The target is thioredoxin from Acidimicrobiia: MTTRPHPTTDARFAFDVLRADQPVVVDFYADWCRSCQLLDPVLDELAADWGDRIRVVKLDVEANPHTAERYGVKGIPTLILFEAGEERDRMVNVIRRQAIEDRLGTLVP

The starting design is an 89-residue minibinder: SEEEKIEEFIAFARELVKEEEAKKELEEYIEIFKKEPSNVIVVVLMFRLIKEEFEKQGIYTPEVKERVEEAKKIFAGYALRKQEEELRQ

Backbone model:
């Protein structure tokens, strides 16, 4: 299990996210999105702290738009929490660490 | 203005996309973008469609590609600013 955010694609999403044994936070992003860029170091820190308890996955919506479309993602960055293959929560354009942790409190100590 | 550049590119894309199903799909994306200008994903989908259609038609030359890529930056920037405005309300 990596301690860093893991890239995924439309083709790999089921394996990387839906079939994962642990909760997964998916970051829907694009390279040209400044708020997405500001979120990157926050997710690096969270992934390191969460370790195997919560997987952090990144999906580039420009290269992989179909998953974003399927889940009705409209704005970026969007963070979606998946558990047991089902969406449990989402946060649109939330980039502050404490705000993310407050929202995910049932899964992060 | 940015809005003028957006409308100018929409007219350009409408004129050049020829396949009827692609034209219908393009109009659906334009409608969503105008009703919901903060929808970044529809911008991505619209520009994917345009690139694919221009490639199939053999008209995705370096000059056309440059125009499409510049327009994508304008549409995406517009959508991101609209997202910020909506989230602050």
């Amino acid at each position: 299990m990596t301690t860093r955010p893991h890239p995924t694609t439309d083709a790999r999403f089921a394996f990387d996210v839906l079939r994962a044994d642990q909760p997964v936070v998916v970051d829907f992003y694009a390279d040209w999105c400044r708020s997405c860029q500001l979120l990157d170091p926050v997710l690096d820190e969270l992934a390191a702290d969460w370790g195997d308890r919560i997987r952090v996955v990144k999906l580039d919506v420009e290269a992989n738009p179909h998953t974003a479309e399927r889940y009705g993602v409209k704005g970026i960055p969007t963070l979606i929490l998946f558990e047991a293959g089902e969406e449990r929560d989402r946060m649109v354009n939330v980039i502050r660490r404490q705000a993310i942790e407050d929202r995910l409190g049932t899964l992060v100590p | 203005s940015e809005e003028e550049k957006i409308e100018e590119f929409i007219a350009f894309a409408r004129e050049l996309v020829k396949e009827e199903e692609a034209k219908k799909e393009l109009e659906e994306y334009i409608e969503i973008f105008k009703k919901e200008p903060s929808n970044v994903i529809v911008v991505v989908l619209m520009f994917r469609l345009i690139k694919e259609e221009f490639e199939k038609q053999g008209i995705y030359t370096p000059e056309v590609k440059e125009r499409v890529e510049e327009a994508k930056k304008i549409f995406a920037g517009y959508a991101l600013r609209k997202q910020e405005e909506e989230l602050r309300q």

The site includes the target's loop residue Trp32, a stretch from Val61 to Glu69 that is partly helical, the Val73 to Ile76 loop, and the surface around Asn93. From helix 3 of the binder, Val40 and Ile41 supply nonpolar packing and backbone hydrogen bonds to target Lys74, while helix 4 runs past target Glu62, Trp32 and Asn93. All structures and binding effects here are computed, so they are plausible guesses rather than measurements.

## Mutant 1: N39L/K72R/A76I

Once N39L/K72R/A76I is made, the binder is predicted to grip far more loosely than the starting design. Originally, its loop residue Asn39 rests against target Lys74, while on helix 4 Lys72 pairs with target Glu62 and Ala76 meets target Trp32. The mutant cannot be placed reliably. Isoleucine may crowd the tryptophan, but no edit can be singled out. The start remains the working design.

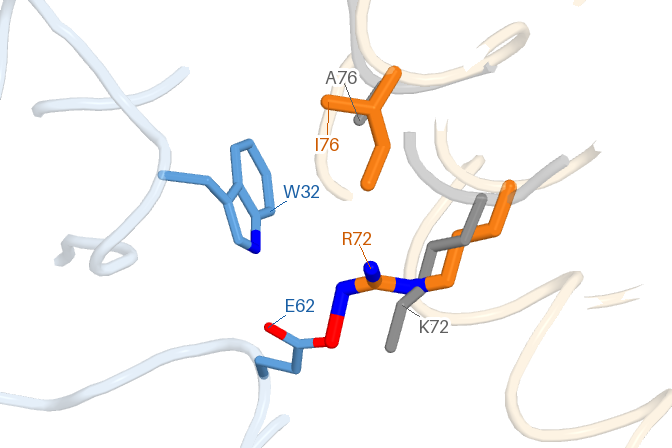
K72R and A76I near target Trp32 and Glu62, with old side chains gray, new ones orange and target residues blue. Throughout, dashed lines are the polar contacts of just the one model drawn; the discussion ignores those that don't recur across predictions.

## Mutant 2: L80K

Introduced into helix 4, L80K severely impairs predicted binding. Binder Leu80 lies against target Trp32, whereas lysine hydrogen-bonds to target Ser35, Asn93 and the Ile76 backbone. These polar contacts apparently cannot repay the loss of nonpolar cover on the indole ring, and leucine stays.

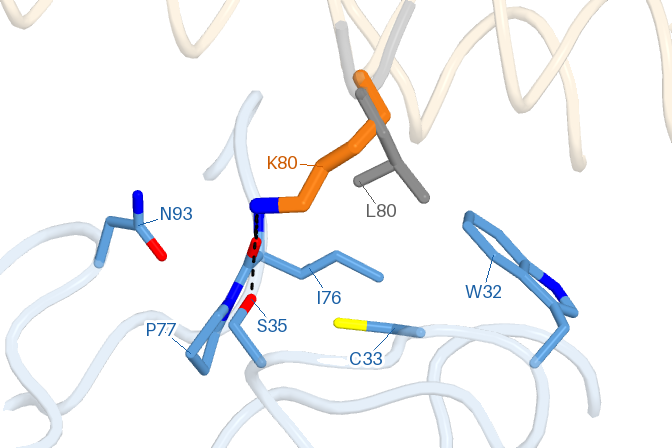
L80K among target Trp32, Ser35, Ile76 and Asn93.

## Mutant 3: R48K/K72E/L87F

For R48K/K72E/L87F, computed affinity falls. On binder helix 3, Lys48 only grazes target Pro65, where arginine packed. On helix 4, Phe87 adds target Val92 to its contact with Asn93, and Glu72 replaces a salt bridge with a like charge beside target Glu62. Repulsion is a plausible cause, though the edits are not separated. None is kept.

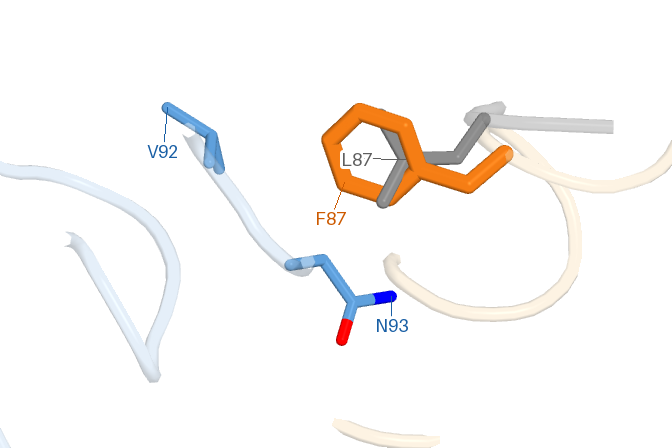
L87F beside target Val92 and Asn93.

## Mutant 4: I6K/V42Y/E84N

The model estimates that I6K/V42Y/E84N diminishes binding. Binder position 6, in helix 1, stays off the interface, Tyr42 in helix 3 gains a hydrogen bond to target Glu69, and Asn84 in helix 4 preserves one to target Asn93. Binder Ile41 loses its backbone bond to target Lys74. These mixed changes leave the cause unclear, and the mutant is dropped.

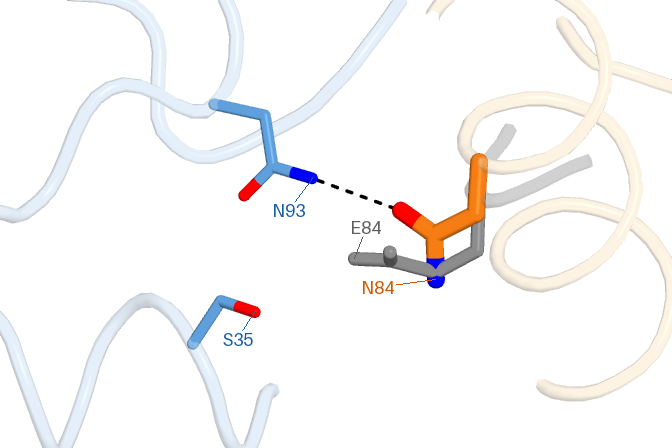
E84N near target Ser35 and Asn93.

## Mutant 5: Q83M

The binder is changed by Q83M, and stronger binding is expected to follow. On helix 4, Gln83 touches target Gly75 and hydrogen-bonds to the Ile76 backbone. Methionine instead nestles among target Gly75, Ile76, Val92 and Asn93, and binder Leu87 now reaches Val92 too. Broader packing seems to outweigh losing both the glutamine's bond and the backbone bond from binder Ile41 to target Lys74. Q83M enters the working design.

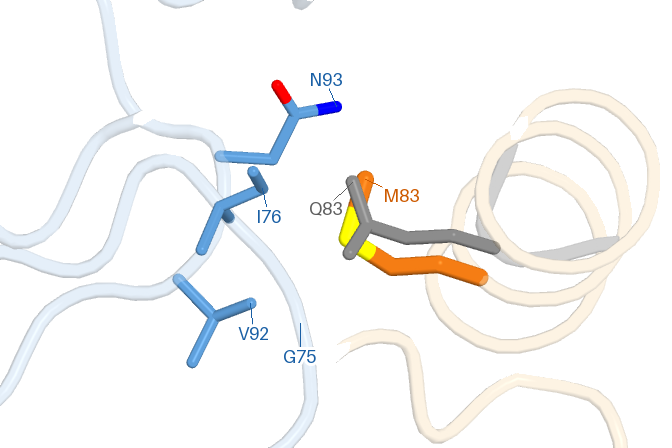
Q83M with target Gly75, Ile76, Val92 and Asn93.

## Mutant 6: N39A

With N39A, the binder is predicted to hold much more loosely than the working design. Alanine still touches target Lys74, while binder Ile41 regains its backbone bond to that residue and loses target Val73. Such shifts hardly explain so large a drop. Asparagine, which is retained, may help shape the loop leading into helix 3.

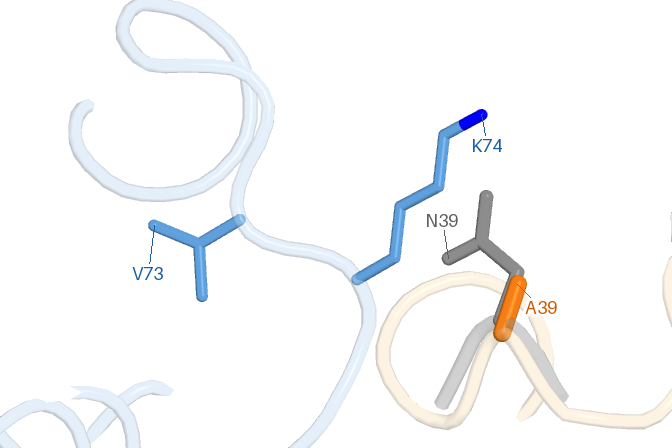
N39A next to target Val73 and Lys74.

## Mutant 7: F75M

Placed in helix 4, F75M has essentially no effect on modelled binding. Neither side chain makes lasting contact with the target, and the edit is not adopted.

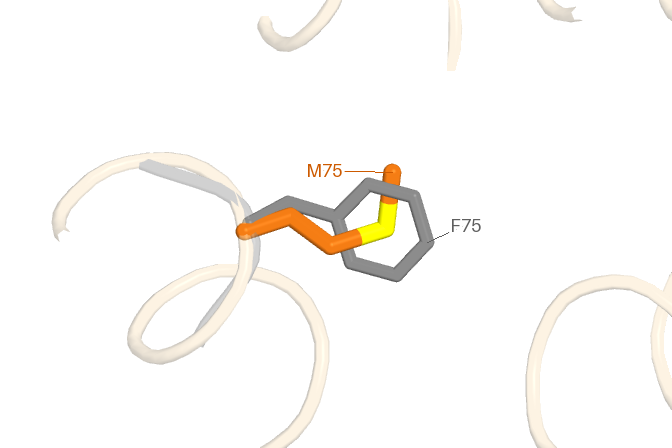
F75M, with no target residue close enough to draw.

## Mutant 8: K34R

For K34R, predicted affinity stays level. This helix 2 position keeps its positive charge and engages the target in neither form, so the working design is unchanged.

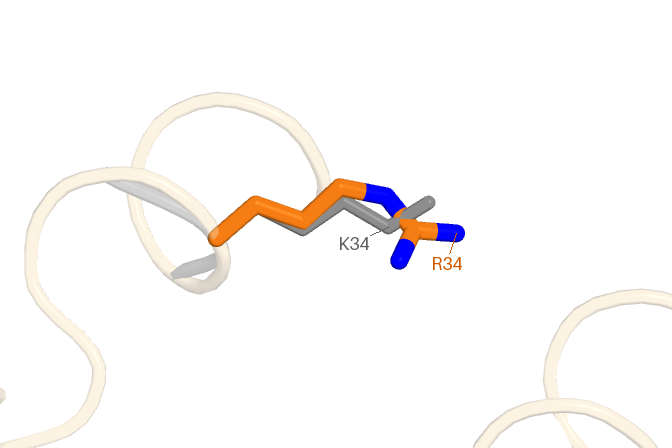
K34R, with no target residue in range.

## Mutant 9: I32R/F47V/F75M

The model estimates that I32R/F47V/F75M boosts binding. On binder helix 2, Arg32 forms a salt bridge with target Glu69, where isoleucine had no stable contact. Binder positions 47 and 75 remain off the interface, but Val44 gains packing against target Trp32. The new charge pair is an attractive explanation, and F75M alone was neutral, yet the smaller Val47 might also let helix 3 settle differently. All three edits are carried forward.

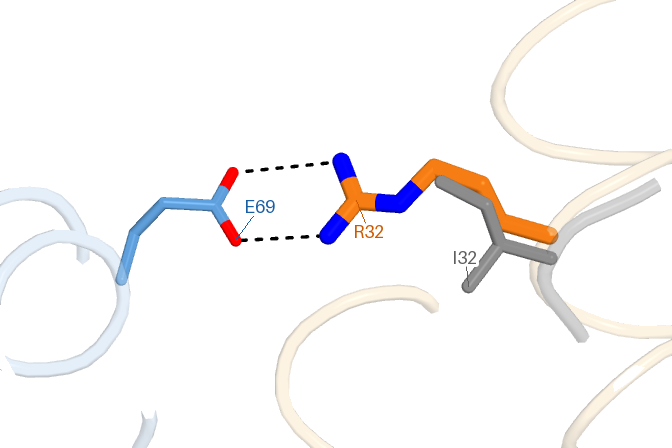
I32R and target Glu69.

## Mutant 10: V44A

Helix 3 is changed by V44A, and the expected result is weaker binding. Valine fits against target Trp32 and Glu62, whereas alanine only brushes Val61 and Glu62. Target Glu62 also gains a salt bridge with binder Lys51 and a like-charged neighbour in binder Glu69. Removing two methyl groups probably leaves the interface underfilled, and valine stays.

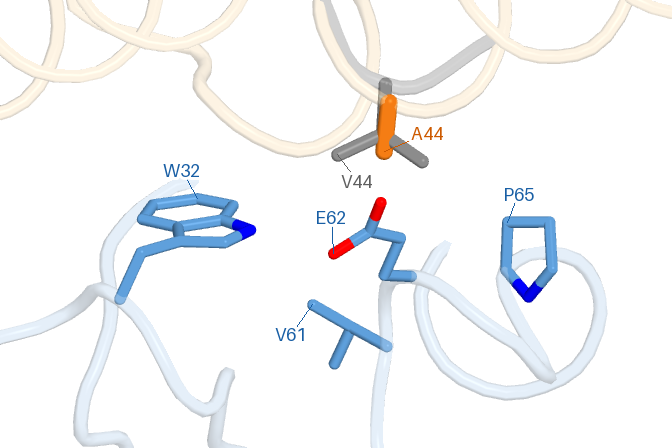
V44A among target Trp32, Val61, Glu62 and Pro65.

## Mutant 11: E36D

Once E36D is made, the binder is predicted to grip about as tightly as before. The shorter loop side chain gives up packing against target Lys74 but keeps the salt bridge, suggesting that charge matters more than length here. The working design keeps Glu36.

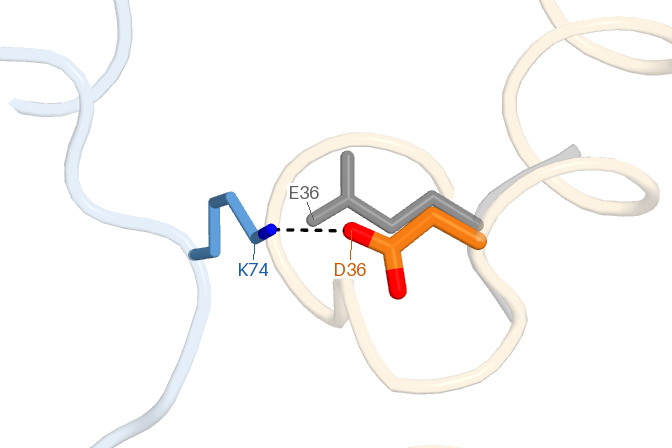
E36D beside target Lys74.

## Mutant 12: I41D

Introduced into helix 3, I41D greatly impairs computed binding. Isoleucine sits among target Val61, Ala68, Val73 and Lys74, and with aspartate no dependable bound arrangement emerges. Burying a carboxylate in this largely nonpolar patch would likely strip away its water with little compensation. The edit is discarded.

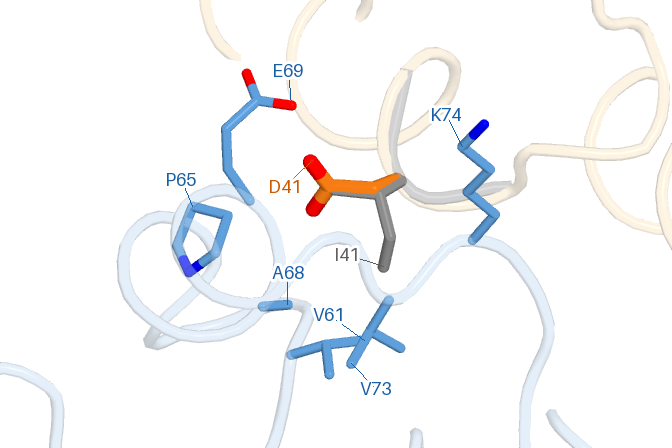
I41D laid onto the working design's pose, near target Val61, Ala68, Val73 and Lys74.

## Mutant 13: K73R

For K73R, modelled affinity is about the same. Unlike its helix 4 neighbour Lys72, this binder residue has no regular partner on the target before or after the edit, and lysine remains.

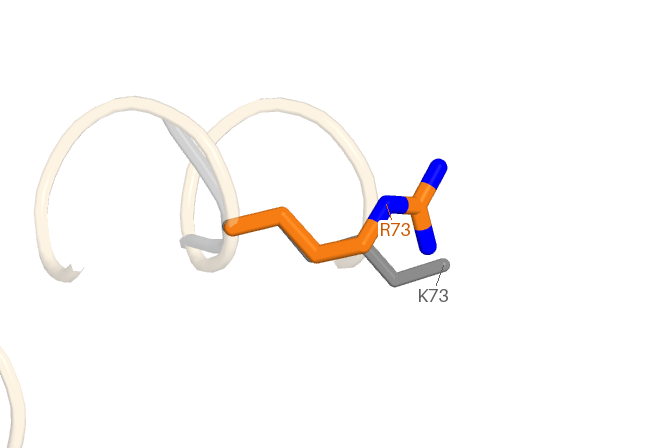
K73R, with no target residue near enough to show.

## Mutant 14: V40L

The model estimates that V40L weakens binding. Leucine preserves valine's contacts with target Trp32 and Ile76 and its backbone bond to Lys74. However, binder Val44 loses target Trp32, while binder Ile41 picks up target Glu69. The extra bulk may nudge helix 3 out of its seat, and Val40 is retained.

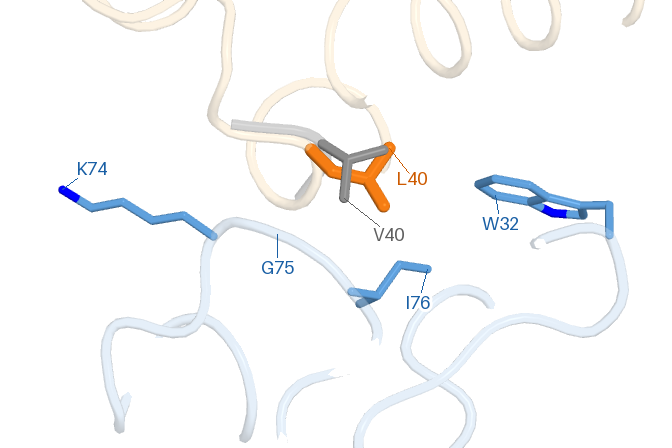
V40L with target Trp32, Lys74, Gly75 and Ile76.

## Mutant 15: V17I/Y29L/Q57H

The binder is changed by V17I/Y29L/Q57H, with no net effect on predicted binding. These positions lie in a loop, helix 2 and helix 3, respectively, and none consistently touches the target in either form. The edits are left out.

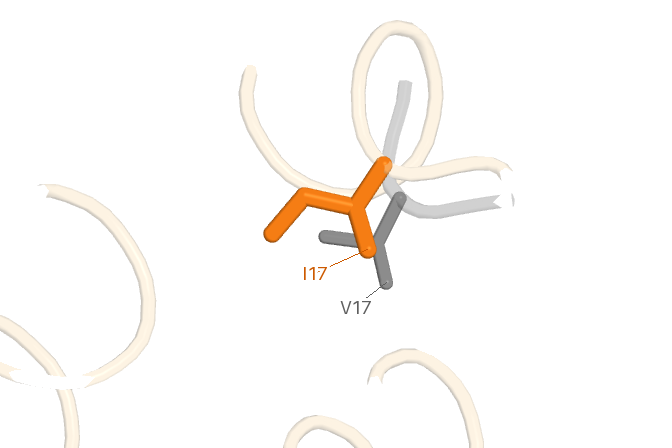
V17I, with no target residue nearby.

## Mutant 16: E25Q/V47F/M83Q

With E25Q/V47F/M83Q, the binder is expected to grip more loosely. Its positions 25, in helix 2, and 47 stay out of contact. Binder Gln83 recovers its bond to the target Ile76 backbone but loses methionine's packing against target Val92 and Asn93. This agrees with mutant 5, although the other edits may contribute. The working design stands.

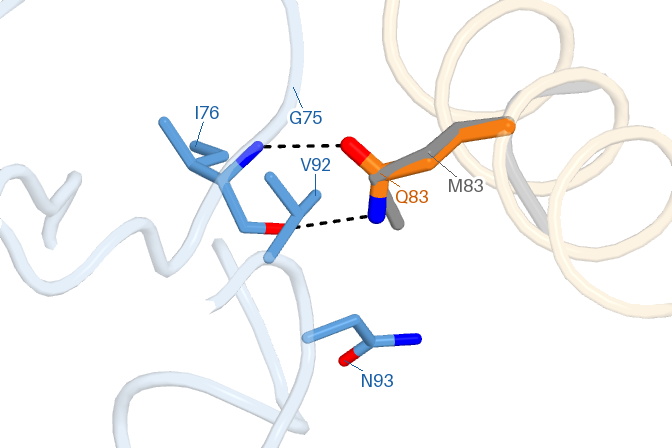
M83Q with target Gly75, Ile76, Val92 and Asn93.

## Mutant 17: V40P

At the start of helix 3, V40P sharply impairs predicted binding. Proline touches only target Gly75, giving up Trp32, Ile76 and the backbone bond to Lys74. Binder Ile41 and Val44 also lose target Lys74 and Trp32, respectively. Proline has no amide hydrogen to donate and restricts the backbone, which could explain the spreading disruption. It is rejected.

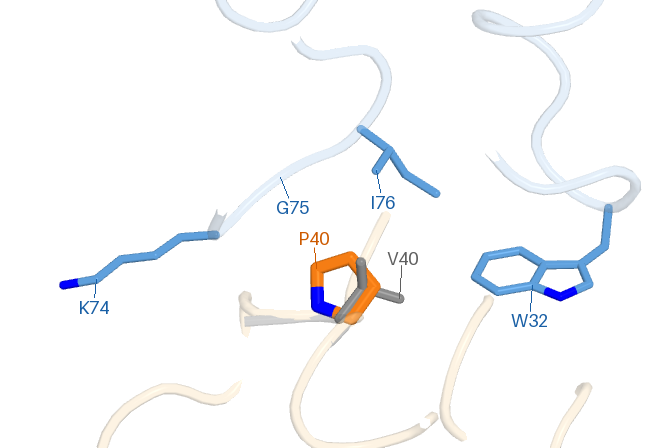
V40P near target Trp32, Lys74, Gly75 and Ile76.

## Mutant 18: E36V/V40L/R48W

For E36V/V40L/R48W, computed affinity falls steeply. Binder Val36 cannot form the salt bridge to target Lys74, and Leu40 again comes with binder Val44 leaving target Trp32. Binder Trp48 keeps arginine's contacts with target Pro65 and the Glu62 backbone, and adds Ala63. The drop exceeds that of V40L alone, perhaps because of the lost charge pair or the bulky tryptophan. Nothing is carried forward.

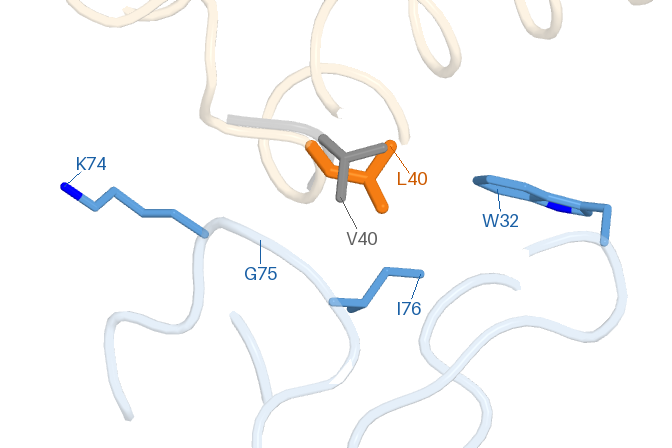
V40L beside target Trp32, Lys74, Gly75 and Ile76.

## Mutant 19: V40K/L45N/E84S

The model estimates that V40K/L45N/E84S greatly diminishes binding. In the working design, Val40 meets target Trp32 and Ile76, Leu45 on helix 3 covers target Pro65 and Glu69, and Glu84 only skims target Ser35 and Asn93. The mutant has no trustworthy placement and is set aside. Making two nonpolar contact residues polar is a likely cause, though each edit's share is unknown.

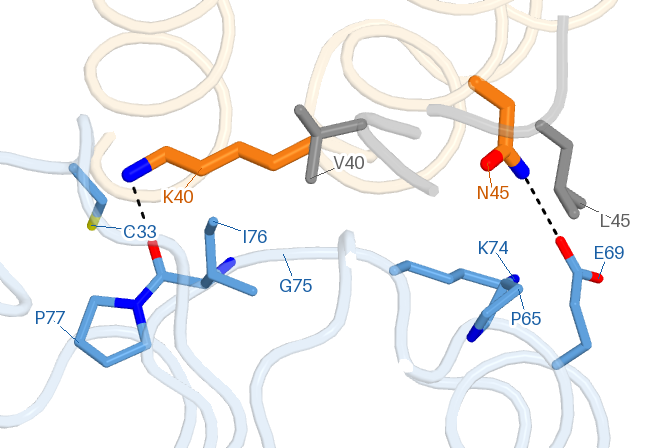
V40K and L45N near target Pro65, Glu69, Lys74 and Ile76.

## What the target wants

The best design is mutant 9, which carries I32R/F47V/F75M/Q83M. Its interface is confidently modelled, and it is predicted to bind far better than the start.

Its sequence is: SEEEKIEEFIAFARELVKEEEAKKELEEYIERFKKEPSNVIVVVLMVRLIKEEFEKQGIYTPEVKERVEEAKKIMAGYALRKMEEELRQ

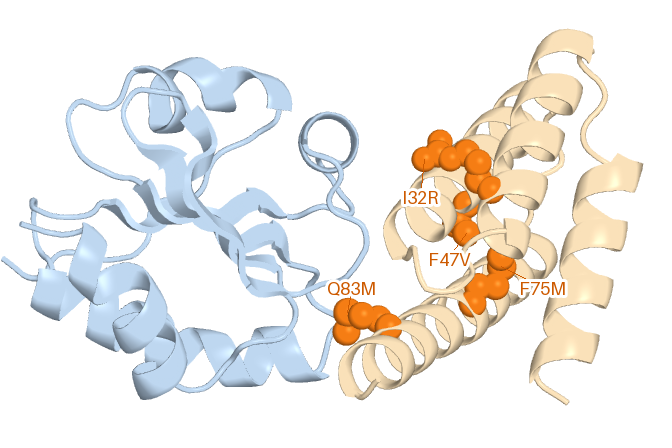
The final complex, with the target pale blue, the binder pale orange and side chains that differ from the start as orange spheres.

The predictions favor a closely fitted nonpolar centre. On the binder, that means valine at 40, with its backbone bonded to target Lys74, isoleucine at 41 against target Val61, Ala68 and Val73, and Val44 and Leu80 against target Trp32. At binder position 83, methionine reaching target Val92 and Asn93 is preferred to glutamine. Binder Leu45, Ala76 and Leu87 extend the packing, and Arg48 meets target Pro65, though these were only edited in combinations.

Around that centre, the predictions favor keeping binder Asn39 and matching charges: either acidic residue at 36 for target Lys74 and, less certainly, Lys72 for target Glu62 and Arg32 for target Glu69. Edits confined to positions outside the interface change little. The changes to avoid, as modelled, are aspartate at 41, lysine at 80, alanine at 39 or 44, and proline or extra bulk at 40.